Redesigning a minibinder for Kalk_17355

The target is the UPF0102 protein Kalk_17355 from Gammaproteobacteria.

Target sequence: MNSTTGKPLTARKQAGNQAEELAKEYLARHGLGFCESNFQCKTGEIDLIMKDGEMLVFVEVRYRAETRHGSPLDTVTPSKQRKLIRTASYFLQQHFGDRWPPCRFDVVGISGELDNQPQVQWVPSAFY

Starting binder sequence: MKLGKMSREDIREILERIYAGEKLSYSAIYDEYYGVGDDEESAEIKFRFINLLKQAKYELSKAKAEGDEEKAEEIIDKYADRIEELLSQ

In silico complex, binder last:
């Protein structure tokens, strides 16, 4: 990736931001509307929030520079599921109160070189 | 006095009532079977239960508008499976 600065954390943050933009564009091309990116609260963070009709879609974006099998789309662990649910609950309560819309949790895996035809894999309702 | 594990038959009945257009309090239904809990794990399971029913209502409303009874049955079976799996943890 980038070897001239000696700051892999900065390059990793840039790659993560680029992967999130790619996921957003990919999902938009498939008919989802954009709501928000990088929602954070004390219980956690959500990379991307989209809409599919009336359904809110909380998106976990995973990126790997290599194209090895299975890694970006590994099952979301129970611990991660709980964290995403707590964070989504906070978002829903903050924006909708008691009458929140149905929601789902999707995973978008992006692999390969981000500026050279990366592979995108979308798993709707990755857990429930 | 329904405290106790919700059966698949109970779940299907709830989904059928949703398909029929009955207005239900999903929170009240959950509490009727499991009581009110206040720890994070209980709140998480209750949230997922309510959300699965909201998802089902959204999908069933579309199938009803299309008059597609076979699709509605598929949706009911799908959410019955998911809710049963959730509650069997």
């Amino acid at each position: 990736m980038n070897s001239t600065t000696g700051k892999p954390l900065t390059a990793r943050k840039q790659a993560g931001n680029q992967a999130e933009e790619l996921a957003k564009e990919y999902l938009a091309r498939h008919g989802l509307g954009f709501c928000e990116s990088n929602f954070q609260c004390k219980t956690g963070e959500i990379d991307l929030i989209m809409k599919d009709g009336e359904m809110l879609v909380f998106v976990e974006v995973r990126y790997r520079a290599e194209t090895r099998h299975g890694s970006p789309l590994d099952t979301v662990t129970p611990s991660k599921q709980r964290k995403l649910i707590r964070t989504a609950s906070y978002f829903l309560q903050q924006h909708f109160g008691d009458r929140w819309p149905p929601c789902r949790f999707d995973v978008v895996g992006i692999s390969g070189e981000l500026d050279n035809q990366p592979q995108v894999q979308w798993v709707p309702s990755a857990f429930y | 006095m329904k405290l106790g594990k919700m059966s698949r038959e109970d779940i299907r009945e709830i989904l059928e009532r949703i398909y029929a257009g009955e207005k239900l309090s999903y929170s009240a239904i959950y509490d009727e079977y499991y009581g009110v809990g206040d720890d994070e794990e209980s709140a998480e399971i209750k949230f997922r239960f309510i959300n699965l029913l909201k998802q089902a209502k959204y999908e069933l409303s579309k199938a009803k508008a299309e008059g597609d009874e076979e699709k509605a049955e598929e949706i009911i079976d799908k959410y019955a499976d998911r809710i049963e799996e959730l509650l069997s943890q």

All structures and effects on binding described here are computed, not measured.

The first design changes Q to V at position 55, in the binder's third helix, where glutamine rests against target M55 and hydrogen-bonds to the backbone of target C103. The result is a predicted gain, and this becomes the parent sequence, on which designs are built until one improves on it. Valine gives up the hydrogen bond but touches both M55 and P102 on the target, suggesting that this spot prefers a nonpolar side chain.

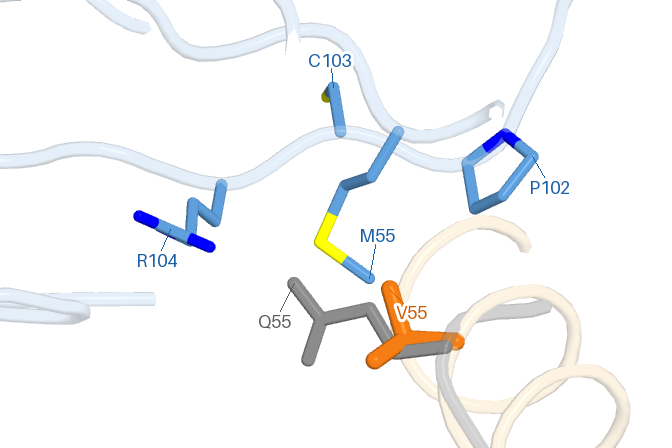
Q to V at position 55, with the old side chain gray, the new one orange, and target M55, P102, C103 and R104 blue. Only one of the repeated predictions is pictured each time, with dashes for its possible hydrogen bonds; the text counts only contacts that most of the models share.

Next come E to Y at position 44 and R to I at position 82. The glutamate lies against target R82 and forms a salt bridge with target R86, while the binder's arginine, in the fourth helix, contacts target Y128. The predicted effect is positive, and both substitutions join V55 in the parent sequence. Tyrosine spans target R82, I85 and R86, isoleucine stays against target Y128, and binder E41 now pairs with target R82. Better nonpolar packing may be responsible, though neither substitution can be credited alone.

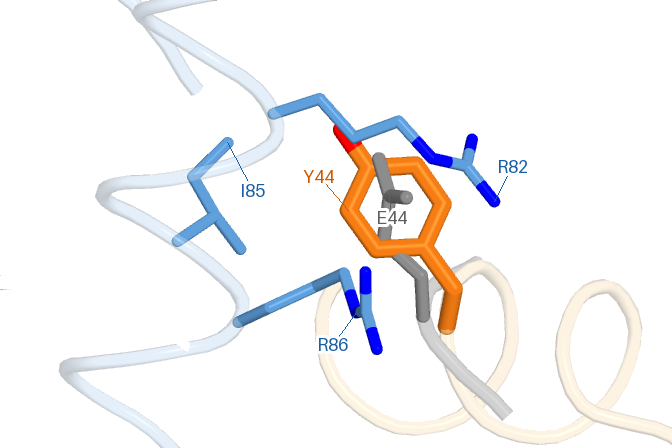
E to Y at position 44, beside target R82, I85 and R86.

Changing L to E at position 52 replaces a leucine that sits against target Y128. The calculation strongly disfavors it. Glutamate finds no lasting contact with the target, probably because a charged group is a poor partner for the aromatic ring.

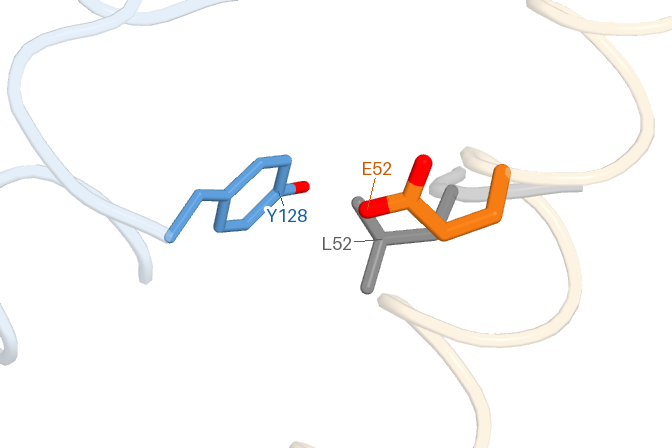
L to E at position 52, near target Y128.

Another design combines E to T at position 41 with V to S at position 55. The glutamate pairs with target R82, and the valine touches target M55 and P102. A large predicted loss follows. Threonine makes no stable contact, and serine trades the packing for a hydrogen bond to the target's C103 backbone. Glutamine made that bond too, so nonpolar contact seems more valuable here, although the lost salt bridge clouds the comparison.

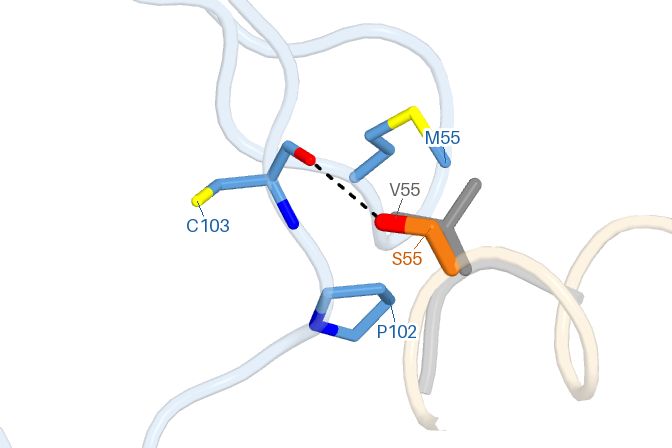
V to S at position 55, with target M55, P102 and C103.

F to Y at position 47 is tried with K to V at position 78. The phenylalanine nestles among target I85, S89, L92 and W100, whereas the lysine only grazes target Y128. This design is predicted to bind much more weakly. Tyrosine keeps the same neighbors and valine has no steady partner, while binder N51 and V55 lose some packing. A hydroxyl may be costly in this largely nonpolar pocket.

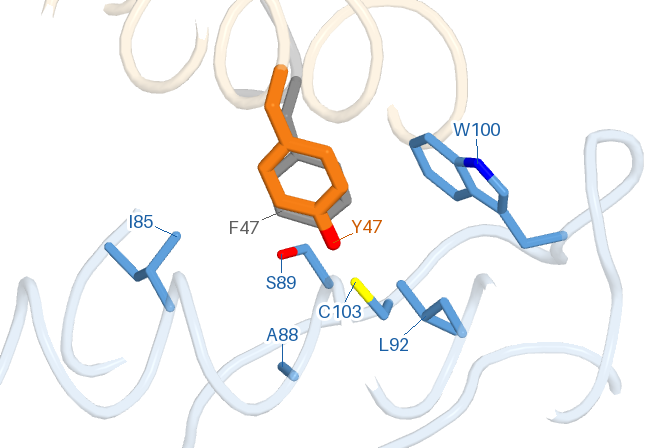
F to Y at position 47, among target I85, A88, S89, L92, W100 and C103.

The following design pairs F to Y at position 47, in that pocket, with L to I at position 52, where leucine meets target Y128. It is computed to be highly unfavorable. Isoleucine still reaches target Y128, but tyrosine loses touch with target L92. The hydroxyl, isoleucine's different branching, or both could be at fault.

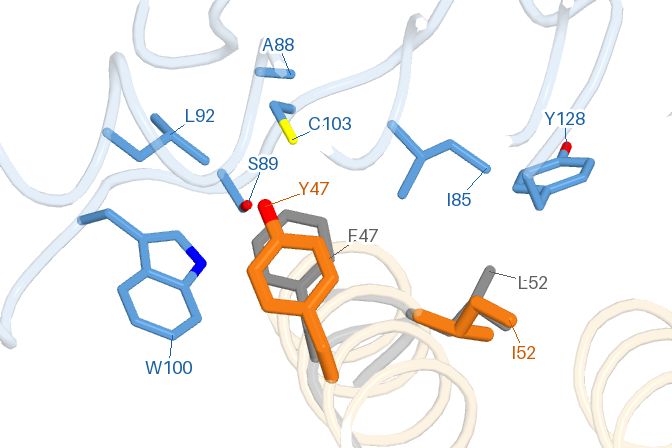
F to Y at position 47 and L to I at position 52, with target I85, S89, L92, W100 and Y128.

Y to W at position 44 comes with I to M at position 50. The tyrosine covers target R82, I85 and R86, and the isoleucine leans on target W100. The predicted effect is negative. Methionine preserves its contact, but the new tryptophan misses target R86. The bulkier ring may fit less well, though the two substitutions cannot be separated.

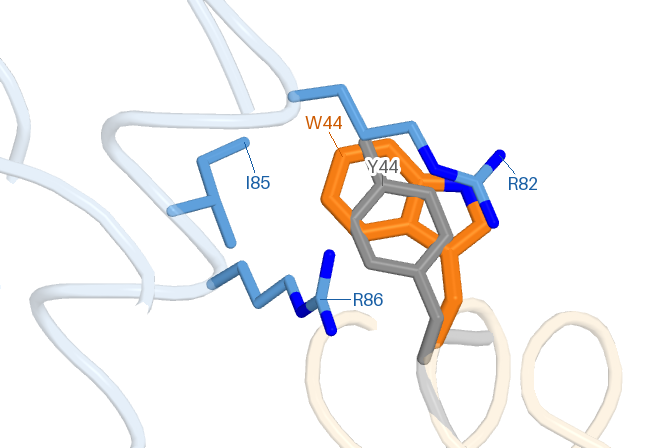
Y to W at position 44, alongside target R82, I85 and R86.

E to D at position 41 and F to W at position 47 alter the partner of target R82 and the ring in the nonpolar pocket. Predicted binding is about the same, so the parent sequence stays. Aspartate keeps the salt bridge, and tryptophan adds target C103 and F105 to phenylalanine's contacts, while binder Y44 leaves target R86. The pocket apparently has room for a larger ring, but extra contacts need not mean a better design.

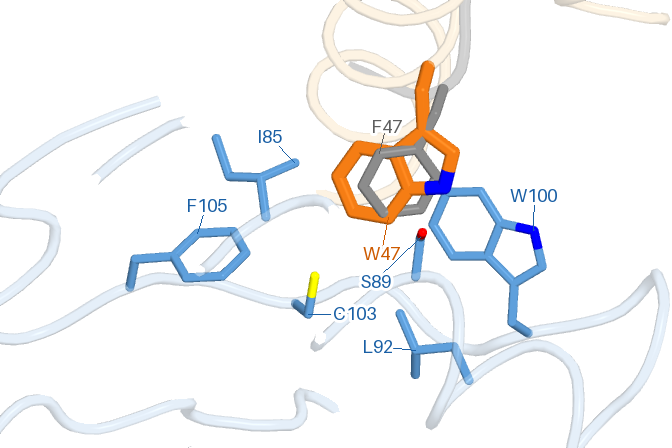
F to W at position 47, surrounded by target I85, S89, L92, W100, C103 and F105.

The next substitution is N to E at position 51. Asparagine fits against target W100 and C103 and hydrogen-bonds to the latter's backbone. The predicted loss is large. Glutamate hydrogen-bonds to both residues and touches target P102, but no longer packs against target W100, and binder V55 and Y58 also lose packing. A longer, charged side chain probably sits badly in the middle of the interface.

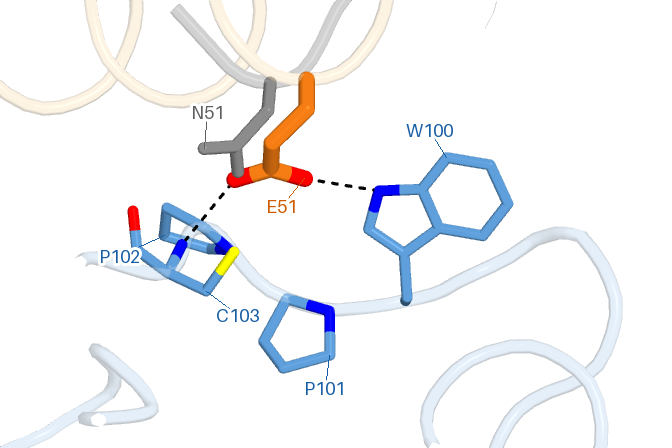
N to E at position 51, facing target W100, P101, P102 and C103.

On its own, E to D at position 41 shortens the acid that pairs with target R82. The calculation shows no real preference. The salt bridge survives, so either length seems adequate, even though binder Y44 slips off target R86.

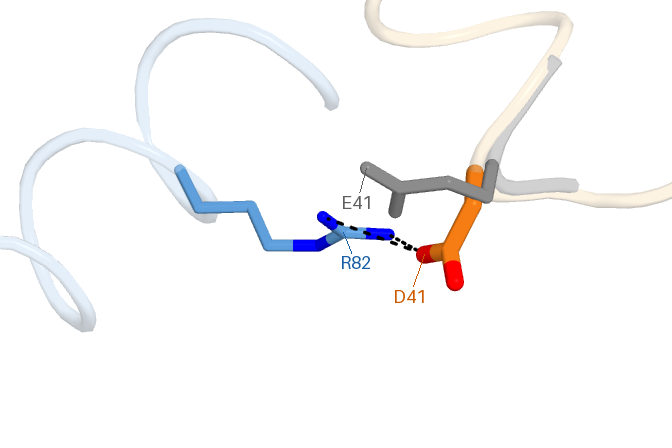
E to D at position 41, opposite target R82.

K to D at position 54 replaces a lysine that lies along target W100 and P102 and hydrogen-bonds to the W100 backbone. This is strongly disfavored by the calculation. Aspartate touches only the proline, and binder I50 and N51 also lose their packing with target W100. A short acid likely can neither cover that ring nor donate the hydrogen bond.

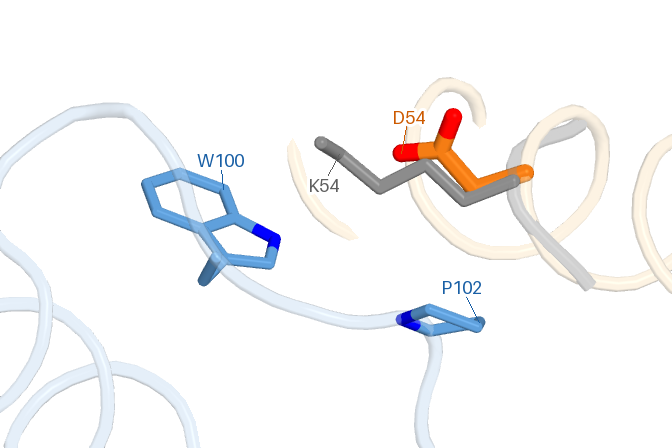
K to D at position 54, with target W100 and P102.

Another design joins E to D at position 41, opposite target R82, with F to Y at position 47, among target I85, S89, L92 and W100. The predicted effect is strongly negative. The salt bridge holds, but tyrosine packs only against target W100. Because the aspartate alone is neutral, this points to the tyrosine, probably through the cost of burying its hydroxyl, since the larger tryptophan is tolerated.

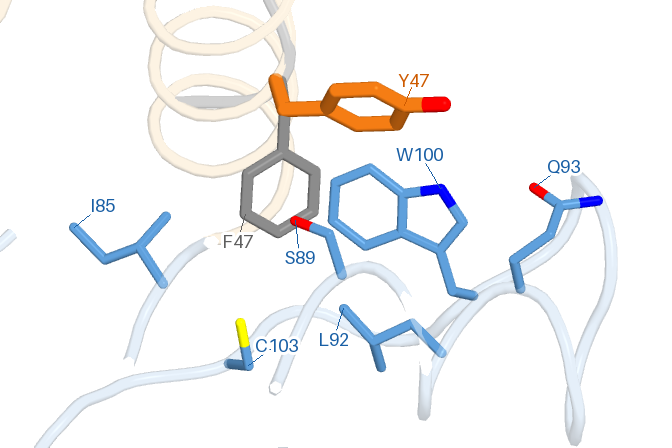
F to Y at position 47, with target I85, S89, L92, Q93, W100 and C103.

F to I at position 47 is combined with R to I at position 48. The phenylalanine fills the pocket, and the arginine touches target I85 and hydrogen-bonds to the backbone of target Y128. Much weaker binding is predicted. Binder I47 merely brushes target S89 and W100, while binder I48 keeps the packing without the hydrogen bond. An underfilled pocket and the missing bond may both contribute.

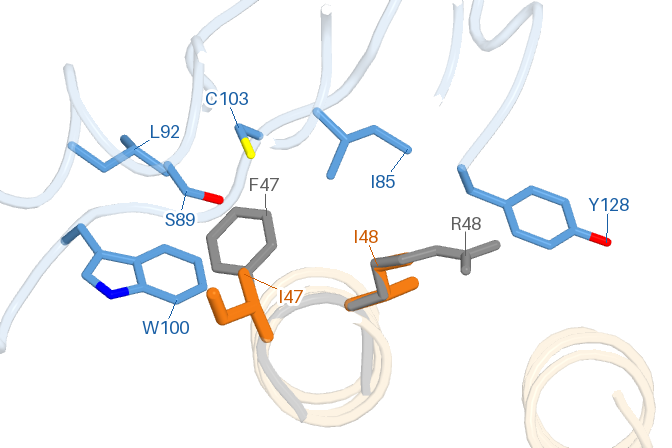
F to I at position 47 and R to I at position 48, near target I85, S89, L92, W100 and Y128.

E to Y at position 41 accompanies F to W at position 47, again changing the partner of target R82 and the pocket's occupant. The computed effect is roughly neutral. Tyrosine makes no persistent contact, and tryptophan once more extends to target C103 and F105. The salt bridge looks dispensable, at least here, which suggests that serine at position 55 drives the predicted loss in the earlier threonine design.

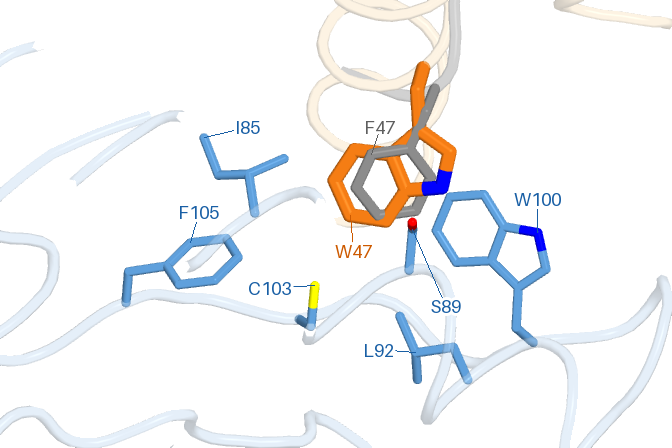
F to W at position 47, shown with target I85, S89, L92, W100, C103 and F105.

The next pair is E to D at position 40 and I to T at position 50. The glutamate just skims target R86, and the isoleucine contacts target W100. Predicted binding hardly moves. Aspartate forms a salt bridge with that arginine and threonine still meets the tryptophan, so both positions appear forgiving, unless their effects cancel.

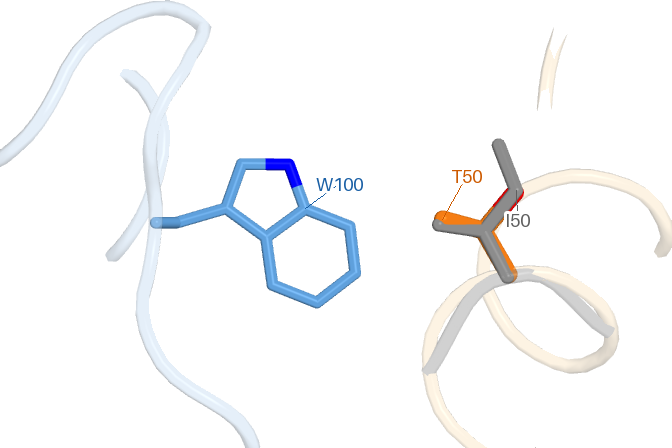
I to T at position 50, next to target W100.

K to R at position 54 revisits the lysine that packs with target W100 and P102 and bonds to the W100 backbone. There is no clear predicted gain or loss. Arginine retains these interactions and adds a hydrogen bond to the backbone of target D98. Set beside the aspartate result, this suggests that a long, positive hydrogen-bond donor is what matters.

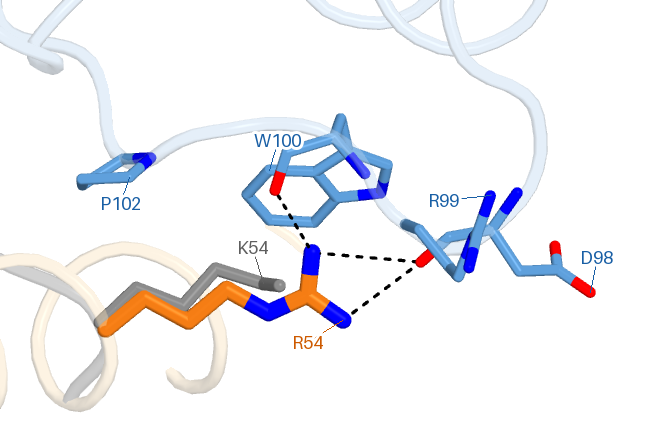
K to R at position 54, by target D98, R99, W100 and P102.

K to R at position 5 changes a binder loop residue with no sustained target contact. The prediction is essentially unchanged. Arginine does not engage the target either, which likely explains why.

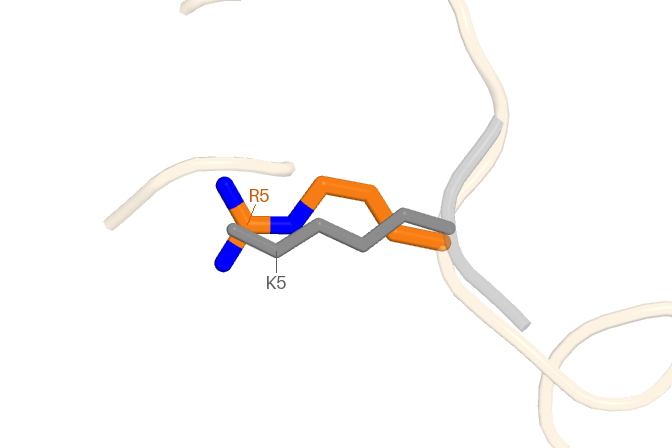
K to R at position 5, with no target residue close enough to show.

I to L at position 50 reshapes a side chain resting on target W100. The calculation treats the two about equally. Leucine makes the same contact, so exact shape seems to matter little between these isomers.

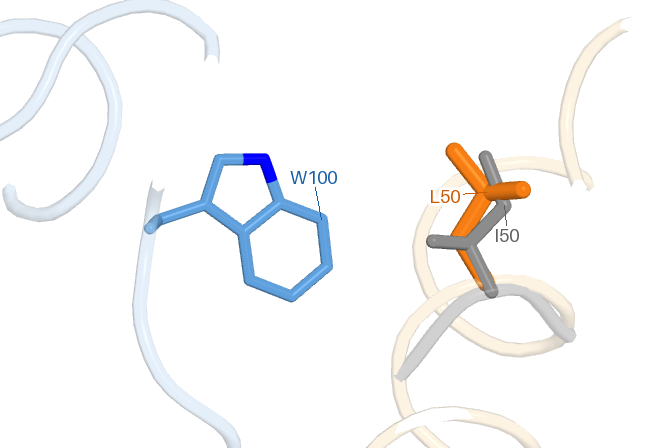
I to L at position 50, against target W100.

E to D at position 40 is paired with Y to L at position 58. The glutamate lightly touches target R86, while the tyrosine lies against target E54 and M55 and hydrogen-bonds to the backbone of target D52. Predicted binding stays about level. Aspartate's contact remains marginal. Leucine loses the hydrogen bond but keeps the packing and takes over target P102 from binder V55, so nonpolar bulk may be enough here.

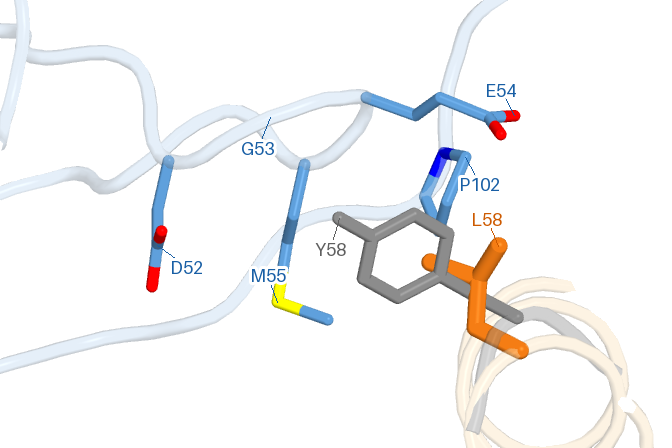
Y to L at position 58, with target D52, G53, E54, M55 and P102.

The best design overall is the second, carrying Q to V at position 55, E to Y at position 44 and R to I at position 82. It is predicted to bind much more tightly than the starting binder, and its interface is modelled with confidence.

Final binder sequence: MKLGKMSREDIREILERIYAGEKLSYSAIYDEYYGVGDDEESAYIKFRFINLLKVAKYELSKAKAEGDEEKAEEIIDKYADIIEELLSQ

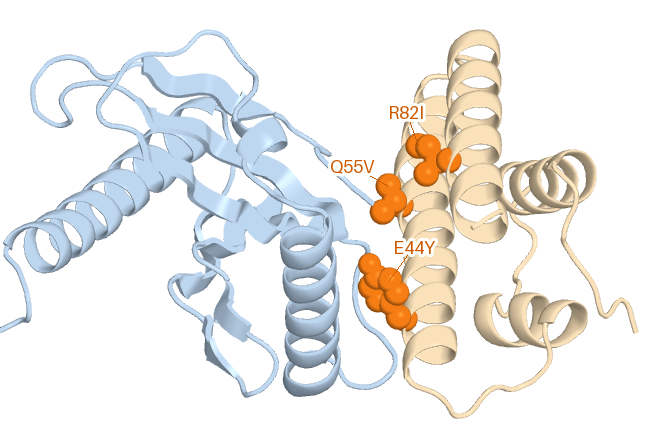
The final complex, with the target pale blue, the binder pale orange and the side chains that differ from the start as orange spheres.

For this target, the predictions favor a binder helix laid across a largely nonpolar surface, with positions 47, 51, 52, 54 and 55 appearing to carry the interface. They favor phenylalanine or tryptophan at 47 for the pocket beside target W100, asparagine at 51 against the target's C103 backbone, and leucine at 52 on target Y128. Position 54 does best with lysine or arginine along target W100, and 55 with valine against target M55 and P102. Binder Y44 and I82 are favored as a pair, and binder R48 is prudent to keep, though it is never changed alone. Positions 40, 41, 50 and 58 allow more freedom.

The calculations argue against acids at 51, 52 or 54 and tyrosine at 47. With less certainty, because other substitutions accompany them, they also disfavor isoleucine at 47, serine at 55 and tryptophan at 44. Keeping the central packing intact appears to count for more than adding salt bridges or hydrogen bonds around it.